The target is the Ubiquitin 3 binding protein But2 C-terminal domain-containing protein from Colletotrichum, possibly a single domain of it.

Target sequence: MSSKLLFALTSILALAAAAPHAPARECTVKPTSTSTSKEPTAATATPGTKAHPQHFNIYQVDQPNHGTDNVPHLDLHTNITRQVVVFDGIPATAKSCSLNWRQGPIATRVFRVQGSGLVSSRQLKSEGFPVWSPGSGVLINPTTIKPFQGSDDDFSTGLDFTLWDAPEYPDAQPHGGPGVKCEERIVVELAVNLNNGQDGRVFMQDDAENGLYISYS

Starting minibinder sequence: MELIKIEISEELKQRLIKKGKEKKGIDAVSVELYKEGDNIRIVFEDEYGFELSFLIKSVSEIL

Predicted complex (target, then binder):
Amino acid sequence: MSSKLLFALTSILALAAAAPHAPARECTVKPTSTSTSKEPTAATATPGTKAHPQHFNIYQVDQPNHGTDNVPHLDLHTNITRQVVVFDGIPATAKSCSLNWRQGPIATRVFRVQGSGLVSSRQLKSEGFPVWSPGSGVLINPTTIKPFQGSDDDFSTGLDFTLWDAPEYPDAQPHGGPGVKCEERIVVELAVNLNNGQDGRVFMQDDAENGLYISYS
Amino acid sequence: MELIKIEISEELKQRLIKKGKEKKGIDAVSVELYKEGDNIRIVFEDEYGFELSFLIKSVSEIL
């Protein structure tokens, strides 16, 4: 009765990932007023690549004054949780930005979709957005993020995780997502899409092989 | 697939739940281990009955 596919036996491909760092260190790089000292050093290898999340803050929709710590995952649950994700390190020269995601090999990934995996997103104002750090006392919750939101209903098309956790997709792969306005810090709020009336839950670990990222160019 | 449950002490369950939170961000209320071929499938369950699982080679891999 179910259309469930066979459990895939996954051959893990060895990925030869690491591009060498540019030898880079030229003595001429710092004239007098450099291009602002905000240039993040966390930039990965090649320009025009990816910005990974700095923070994930999950909040409970019915607890407007509680917040959670930074967590290494997405956990979106209809009417229970929403999430704010912060990306830093986008170059000021970036002209095209998109919110994408990737999944790792089935054997080792922690990725599950129950019900709807259709996730709506909205980009929050990044200027002045609270800077969370361990012990800071900063809370990310419905109350504190409200000044950075637009209207209550400005969520739009986001990401579709539906069925990608299934055994028929055992391999690591990237997935495209919506365009976002390029800014040096991008702040995105995520919720399981409520438009179709179907409840959903999406859990996806954030690590080297899994999670959200900004592609920029 | 029918998996063979591995019995573990309550102390080990508590350590695994703590490590699942620390390493994977899983807020579980229970955990079980199953033998799956030459690997162990660790299965976490949260307060909503939502299960998350993955394979490990041995318990020490997550602890």

All structures and binding outcomes here are computer predictions, not measurements.

Problem. The parent is the best design so far, initially the starting sequence. Its L52, in the third strand, rests against target V110, R112 and F203. What does swapping L to F at position 52 do?

Solution. The modelled interaction gets weaker. F52 keeps V110 and F203 but leaves R112, and binder F50 loses contact with F203. The larger ring probably crowds its neighbour.

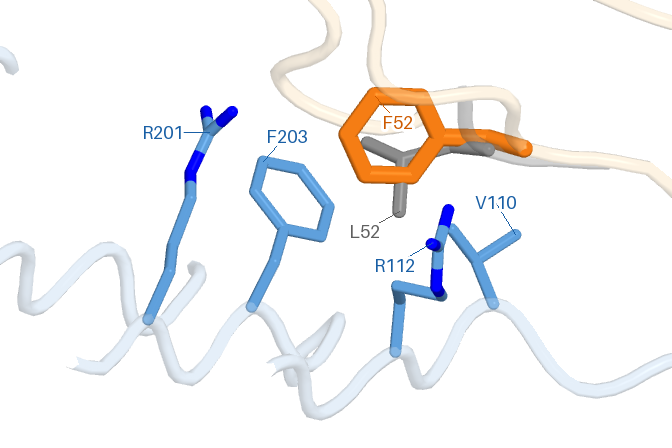
L to F at position 52 near target V110, R112, R201 and F203, with the old side chain gray, the new one orange and target residues blue. Dashes in these pictures mark polar contacts in a single prediction; the text follows the consensus of the predictions, so the two can differ.

Problem. Binder L55, further along that strand, lies against target A107. What follows from L to V at position 55?

Solution. The modelled interaction holds about steady, and the parent stays. V55 only grazes A107, and binder K24 loses its hydrogen bond to target Q205, so neither contact seems decisive.

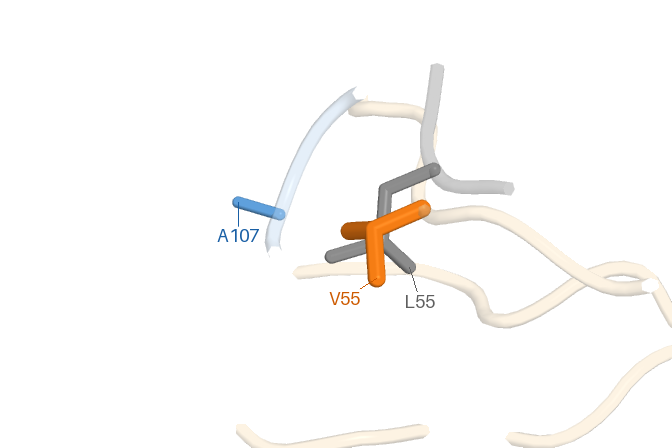
L to V at position 55, beside target A107.

Problem. How does L to T at position 52 fare, where leucine meets target V110, R112 and F203?

Solution. The modelled interaction becomes much weaker, with no reliable binding pose. Threonine is shorter and partly polar, and probably covers the hydrophobic V110 and F203 poorly.

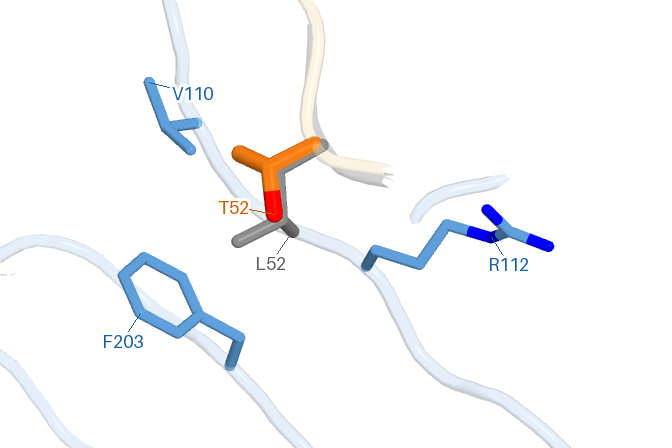
L to T at position 52, overlaid on the parent's pose near target V110, R112 and F203.

Problem. Binder L52 touches the positively charged target R112 as well as V110 and F203. What about L to E at position 52?

Solution. The result is a much weaker modelled interaction and no dependable pose. Burying a charge against valine and phenylalanine likely costs more than pairing with arginine could repay.

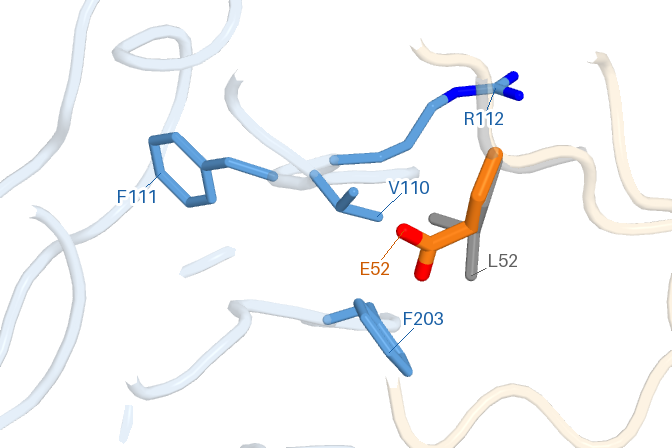
L to E at position 52, overlaid on the parent's pose near target V110, F111, R112 and F203.

Problem. Binder D27, in a loop, and E36, in the first strand, make no lasting target contact. What happens with D to P at position 27 and E to Q at position 36?

Solution. Together they weaken the modelled interaction. P27 settles against target F203 and Q36 makes no lasting contact, while binder K24 loses its hydrogen bond to Q205 and binder L55 leaves A107. This design cannot show which swap is responsible.

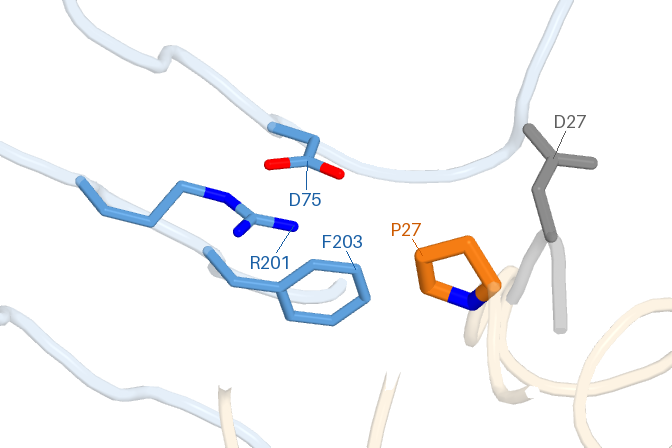
D to P at position 27, near target D75, R201 and F203.

Problem. What does L to S at position 52 do where leucine contacts target V110, R112 and F203?

Solution. Again the modelled interaction is much weaker, and the binder cannot be placed with confidence. Small, polar serine probably leaves the patch uncovered. Of the residues tried here, leucine appears best matched in size and hydrophobicity.

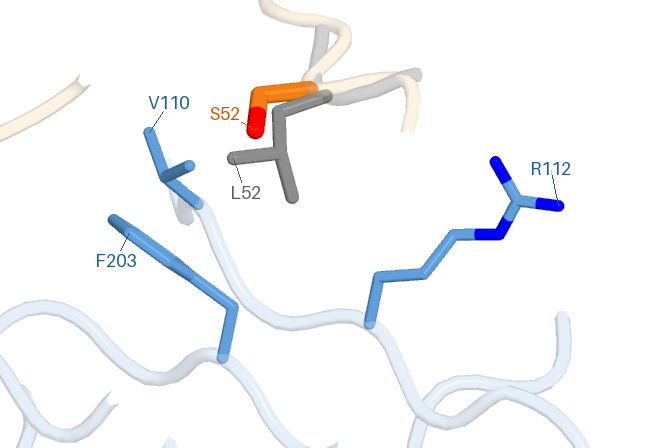
L to S at position 52, overlaid on the parent's pose near target V110, R112 and F203.

Problem. Binder Y48, in a loop, leans on target H77, and F54, in the third strand, on target V110. What comes of Y to P at position 48 with F to A at position 54?

Solution. The modelled interaction gets weaker. The binder shifts, P48 loses H77, and A54 only brushes target residues 107 to 110. Binder E47 gains a salt bridge to R201 and G49 a backbone hydrogen bond to Q114, but binder D46 nears the like-charged D75 and K24 loses its bond to Q205. The new polar contacts apparently cannot replace the aromatic packing, though neither swap is isolated.

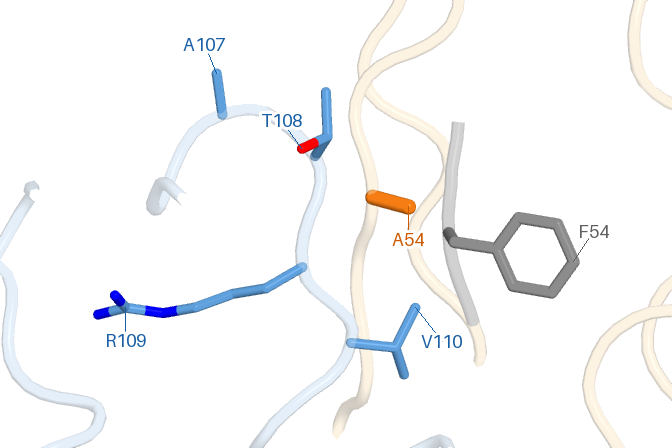
F to A at position 54, near target A107, T108, R109 and V110.

Problem. Binder loop residues E47 and S60 have no steady contact with the target. What is the effect of E to Q at position 47 with S to A at position 60?

Solution. The modelled interaction becomes much stronger, and this design is the new parent. Neither new residue holds on to the target, and the contacts of binder K24 with Q205 and binder L52 with R112 are lost, so contacts do not explain the gain. Removing a negative charge or altering loop preferences might matter, but neither swap can be credited alone.

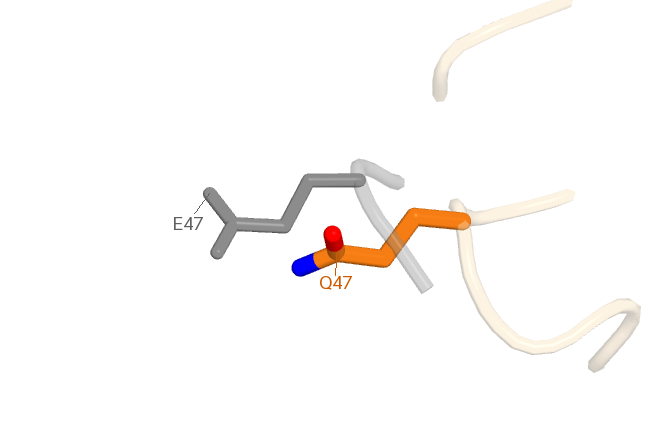
E to Q at position 47, with no target residue close enough to draw.

Problem. Binder loop residue K5 has no lasting target contact. In the third strand, E51 now rests on target K4 and F7 and forms a backbone hydrogen bond with R112. How do K to V at position 5 and E to L at position 51 fare?

Solution. They leave the modelled interaction much weaker, without a trustworthy pose. Leucine can still make backbone bonds, so the cause may be the loss of glutamate near positive target residues, or an effect of V5 on the fold.

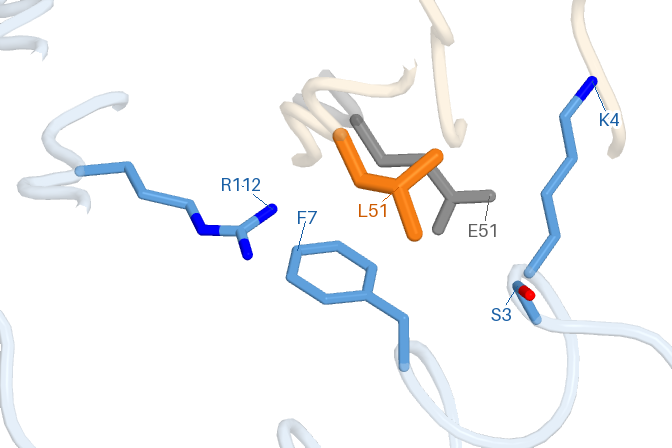
E to L at position 51, near target S3, K4, F7 and R112.

Problem. Binder I26, in a loop, touches target F203, while F50, in the third strand, lies against R112, Q114, R201 and F203. What do I to R at position 26 and F to V at position 50 do?

Solution. The modelled interaction weakens greatly, and no convincing pose emerges. Arginine brings charge to a hydrophobic contact, and valine lacks the ring's reach. Either could be enough.

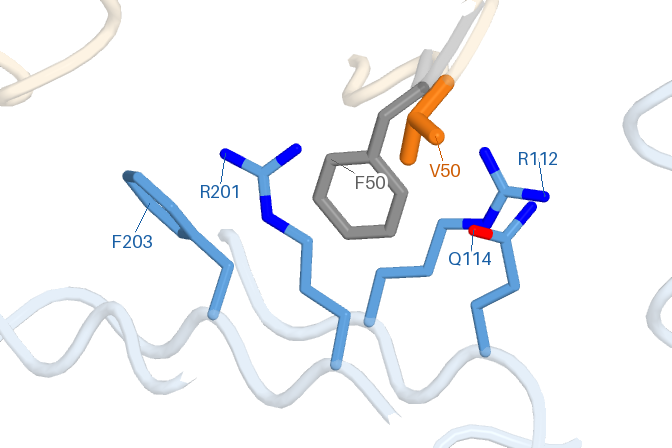
F to V at position 50, overlaid on the parent's pose near target R112, Q114, R201 and F203.

Problem. The backbone of binder loop residue G25 hydrogen-bonds to target H73, and D46, in the second strand, forms a salt bridge with target R201. What follows from G to Y at position 25 and D to E at position 46?

Solution. A much weaker modelled interaction results, with no reliable pose. Tyrosine may not fit where glycine lets the loop approach closely, or the longer glutamate may misplace the charge. The two effects cannot be separated.

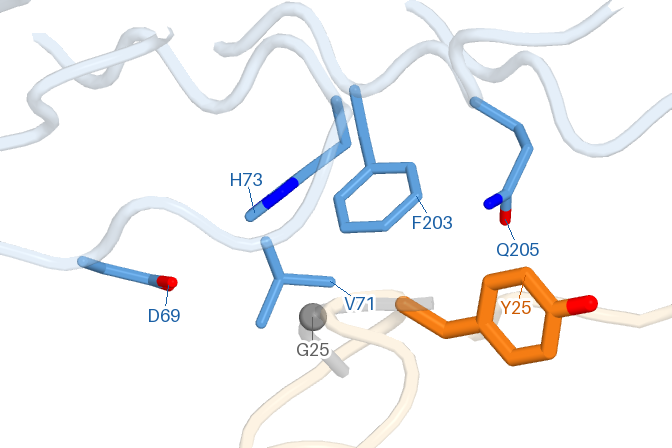
G to Y at position 25, overlaid on the parent's pose near target D69, V71, H73, F203 and Q205.

Problem. In the current parent, binder D27 sits near target D69, another negative residue. What does D to P at position 27 do by itself?

Solution. The modelled interaction gets stronger, and this design becomes the parent. The pose shifts, P27 lightly touches target D75, R201 and F203, and binder K24 leaves V110. Proline probably relieves charge repulsion and may stiffen the loop. Its earlier appearance came with a swap at position 36 and a different parent, either of which could account for the different result.

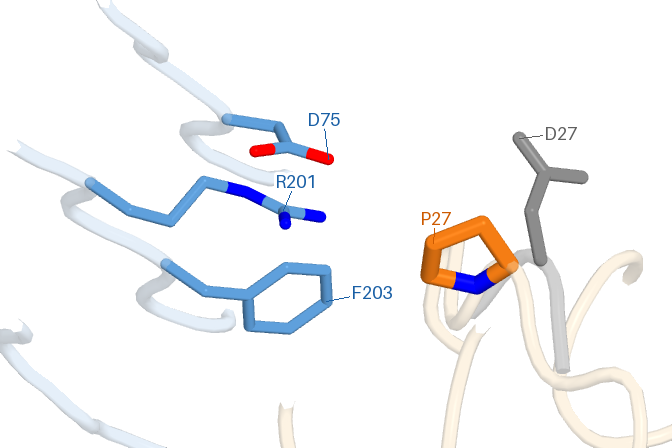
D to P at position 27, beside target D75, R201 and F203.

Problem. Binder S53, in the third strand, just grazes target F7 and R109. What about S to T at position 53?

Solution. The modelled interaction is essentially unchanged, so the parent stays. T53 brushes only R109. This marginal position seems to accept either small hydroxyl side chain.

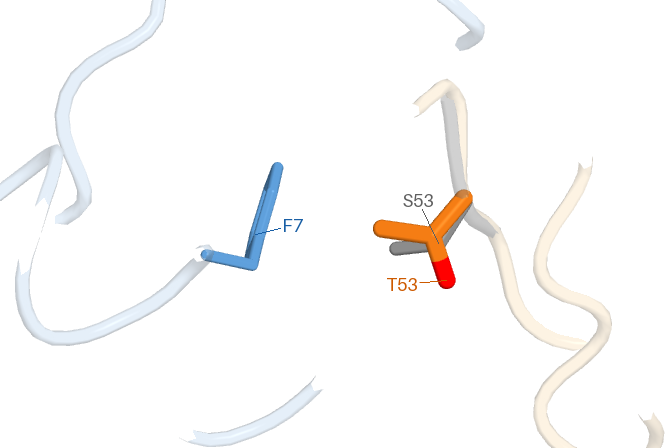
S to T at position 53, near target F7.

Problem. Binder I26 rests on target F203. How does I to K at position 26 fare?

Solution. This single swap makes the modelled interaction much weaker and leaves the pose uncertain. As with the earlier arginine, a positive charge probably suits F203 poorly and may be repelled by nearby target R201.

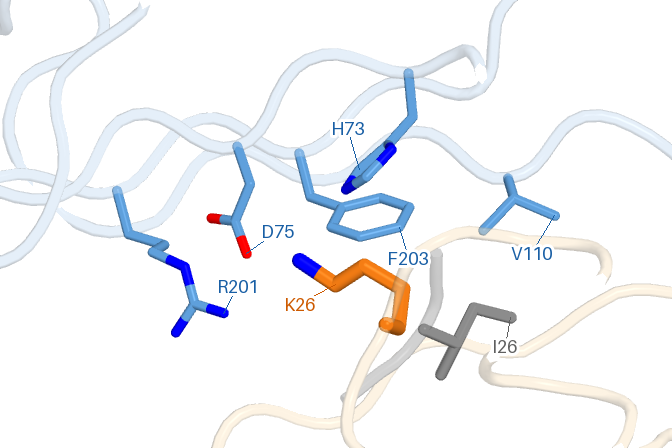
I to K at position 26, overlaid on the parent's pose near target H73, D75, V110, R201 and F203.

Problem. Binder F50 contacts target R112, Q114, R201 and F203. What happens with F to D at position 50?

Solution. The modelled interaction is much weaker, and no dependable pose is found. Despite the neighbouring arginines, this site seems to want a broad ring that can lie against them and F203, which neither aspartate nor valine supplies.

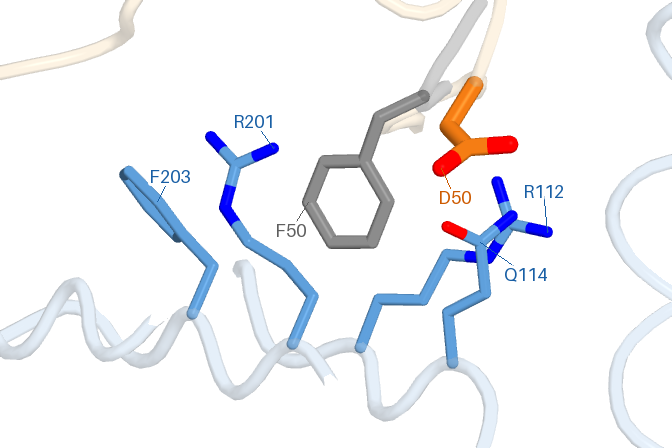
F to D at position 50, overlaid on the parent's pose near target R112, Q114, R201 and F203.

Problem. The binder's M1 makes glancing contact with the target's own M1. What does M to T at position 1 do?

Solution. The modelled interaction stays about level, and the parent is kept. T1 has no lasting contact, the pose shifts, and binder K24 comes to rest on target Q205. The binder's first residue probably contributes little.

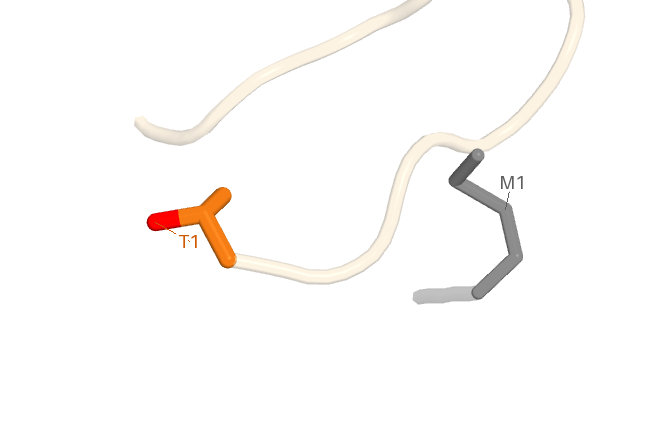
M to T at position 1, with the parent overlaid on the new pose and no target residue close enough to draw.

Problem. Binder Y34, in the first strand, makes no steady target contact. E51 touches target F7 and bonds through its backbone to R112. What comes of Y to F at position 34 with E to P at position 51?

Solution. The modelled interaction gets much weaker. In a shifted pose, F34 meets target L5, binder K24 regains V110, and P51 lies against R112 without the hydrogen bond. Proline lacks a backbone NH and tends to disrupt strands, making it the likelier cause, although it is not tested alone.

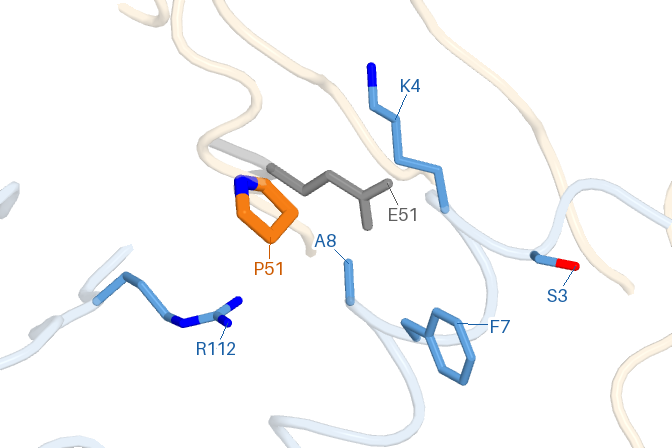
E to P at position 51, near target S3, K4, F7, A8 and R112.

Problem. Neither binder E36, in the first strand, nor R41, in the second, keeps contact with the target. What do E to R at position 36 and R to V at position 41 do?

Solution. The pair weakens the modelled interaction greatly. The binder shifts and R36 meets target L13, while V41 makes no lasting contact. These contacts do not explain the drop, which might reflect disturbed charge pairing within the binder's own sheet.

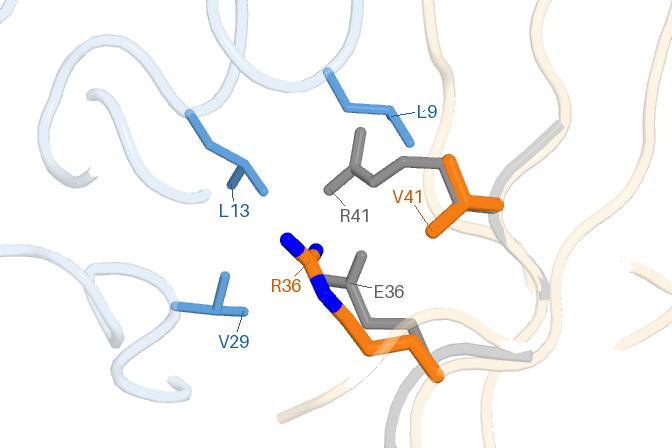
E to R at position 36 and R to V at position 41, with the parent overlaid on the new pose near target L9, L13 and V29.

The best design overall carries E to Q at position 47, S to A at position 60 and D to P at position 27. Its modelled interaction is much stronger than the starting design's, and its interface is predicted with confidence.

Final sequence: MELIKIEISEELKQRLIKKGKEKKGIPAVSVELYKEGDNIRIVFEDQYGFELSFLIKSVAEIL

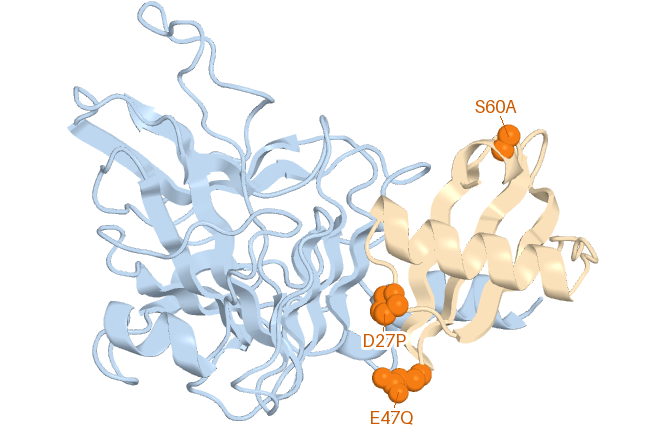
The final complex, with the target pale blue, the binder pale orange and side chains that differ from the start shown as orange spheres.

The predictions favor a hydrophobic core around target V110 and F203. Single swaps give the clearest evidence, supporting binder isoleucine at 26, an aromatic ring at 50 and leucine at 52. They argue against charge at these positions, and against small polar residues or a bulkier ring at 52.

Around that core, they favor keeping binder Y48 on target H77, F54 on T108 and V110, G25 at H73, D46 paired with R201, and E51 with its backbone bond to R112, though these are tested only in pairs. In the final model, binder K21 also forms a salt bridge with target D69, and L55 makes a backbone hydrogen bond with A107. Positions 1, 53 and 55 tolerate the modest swaps tried.

Finally, the predictions favor proline over aspartate at binder position 27, near the target's acidic D69 and D75, when Q47 and A60 are present. Positions with no target contact should not be assumed free to change, since swaps there bring both large predicted gains and large predicted losses.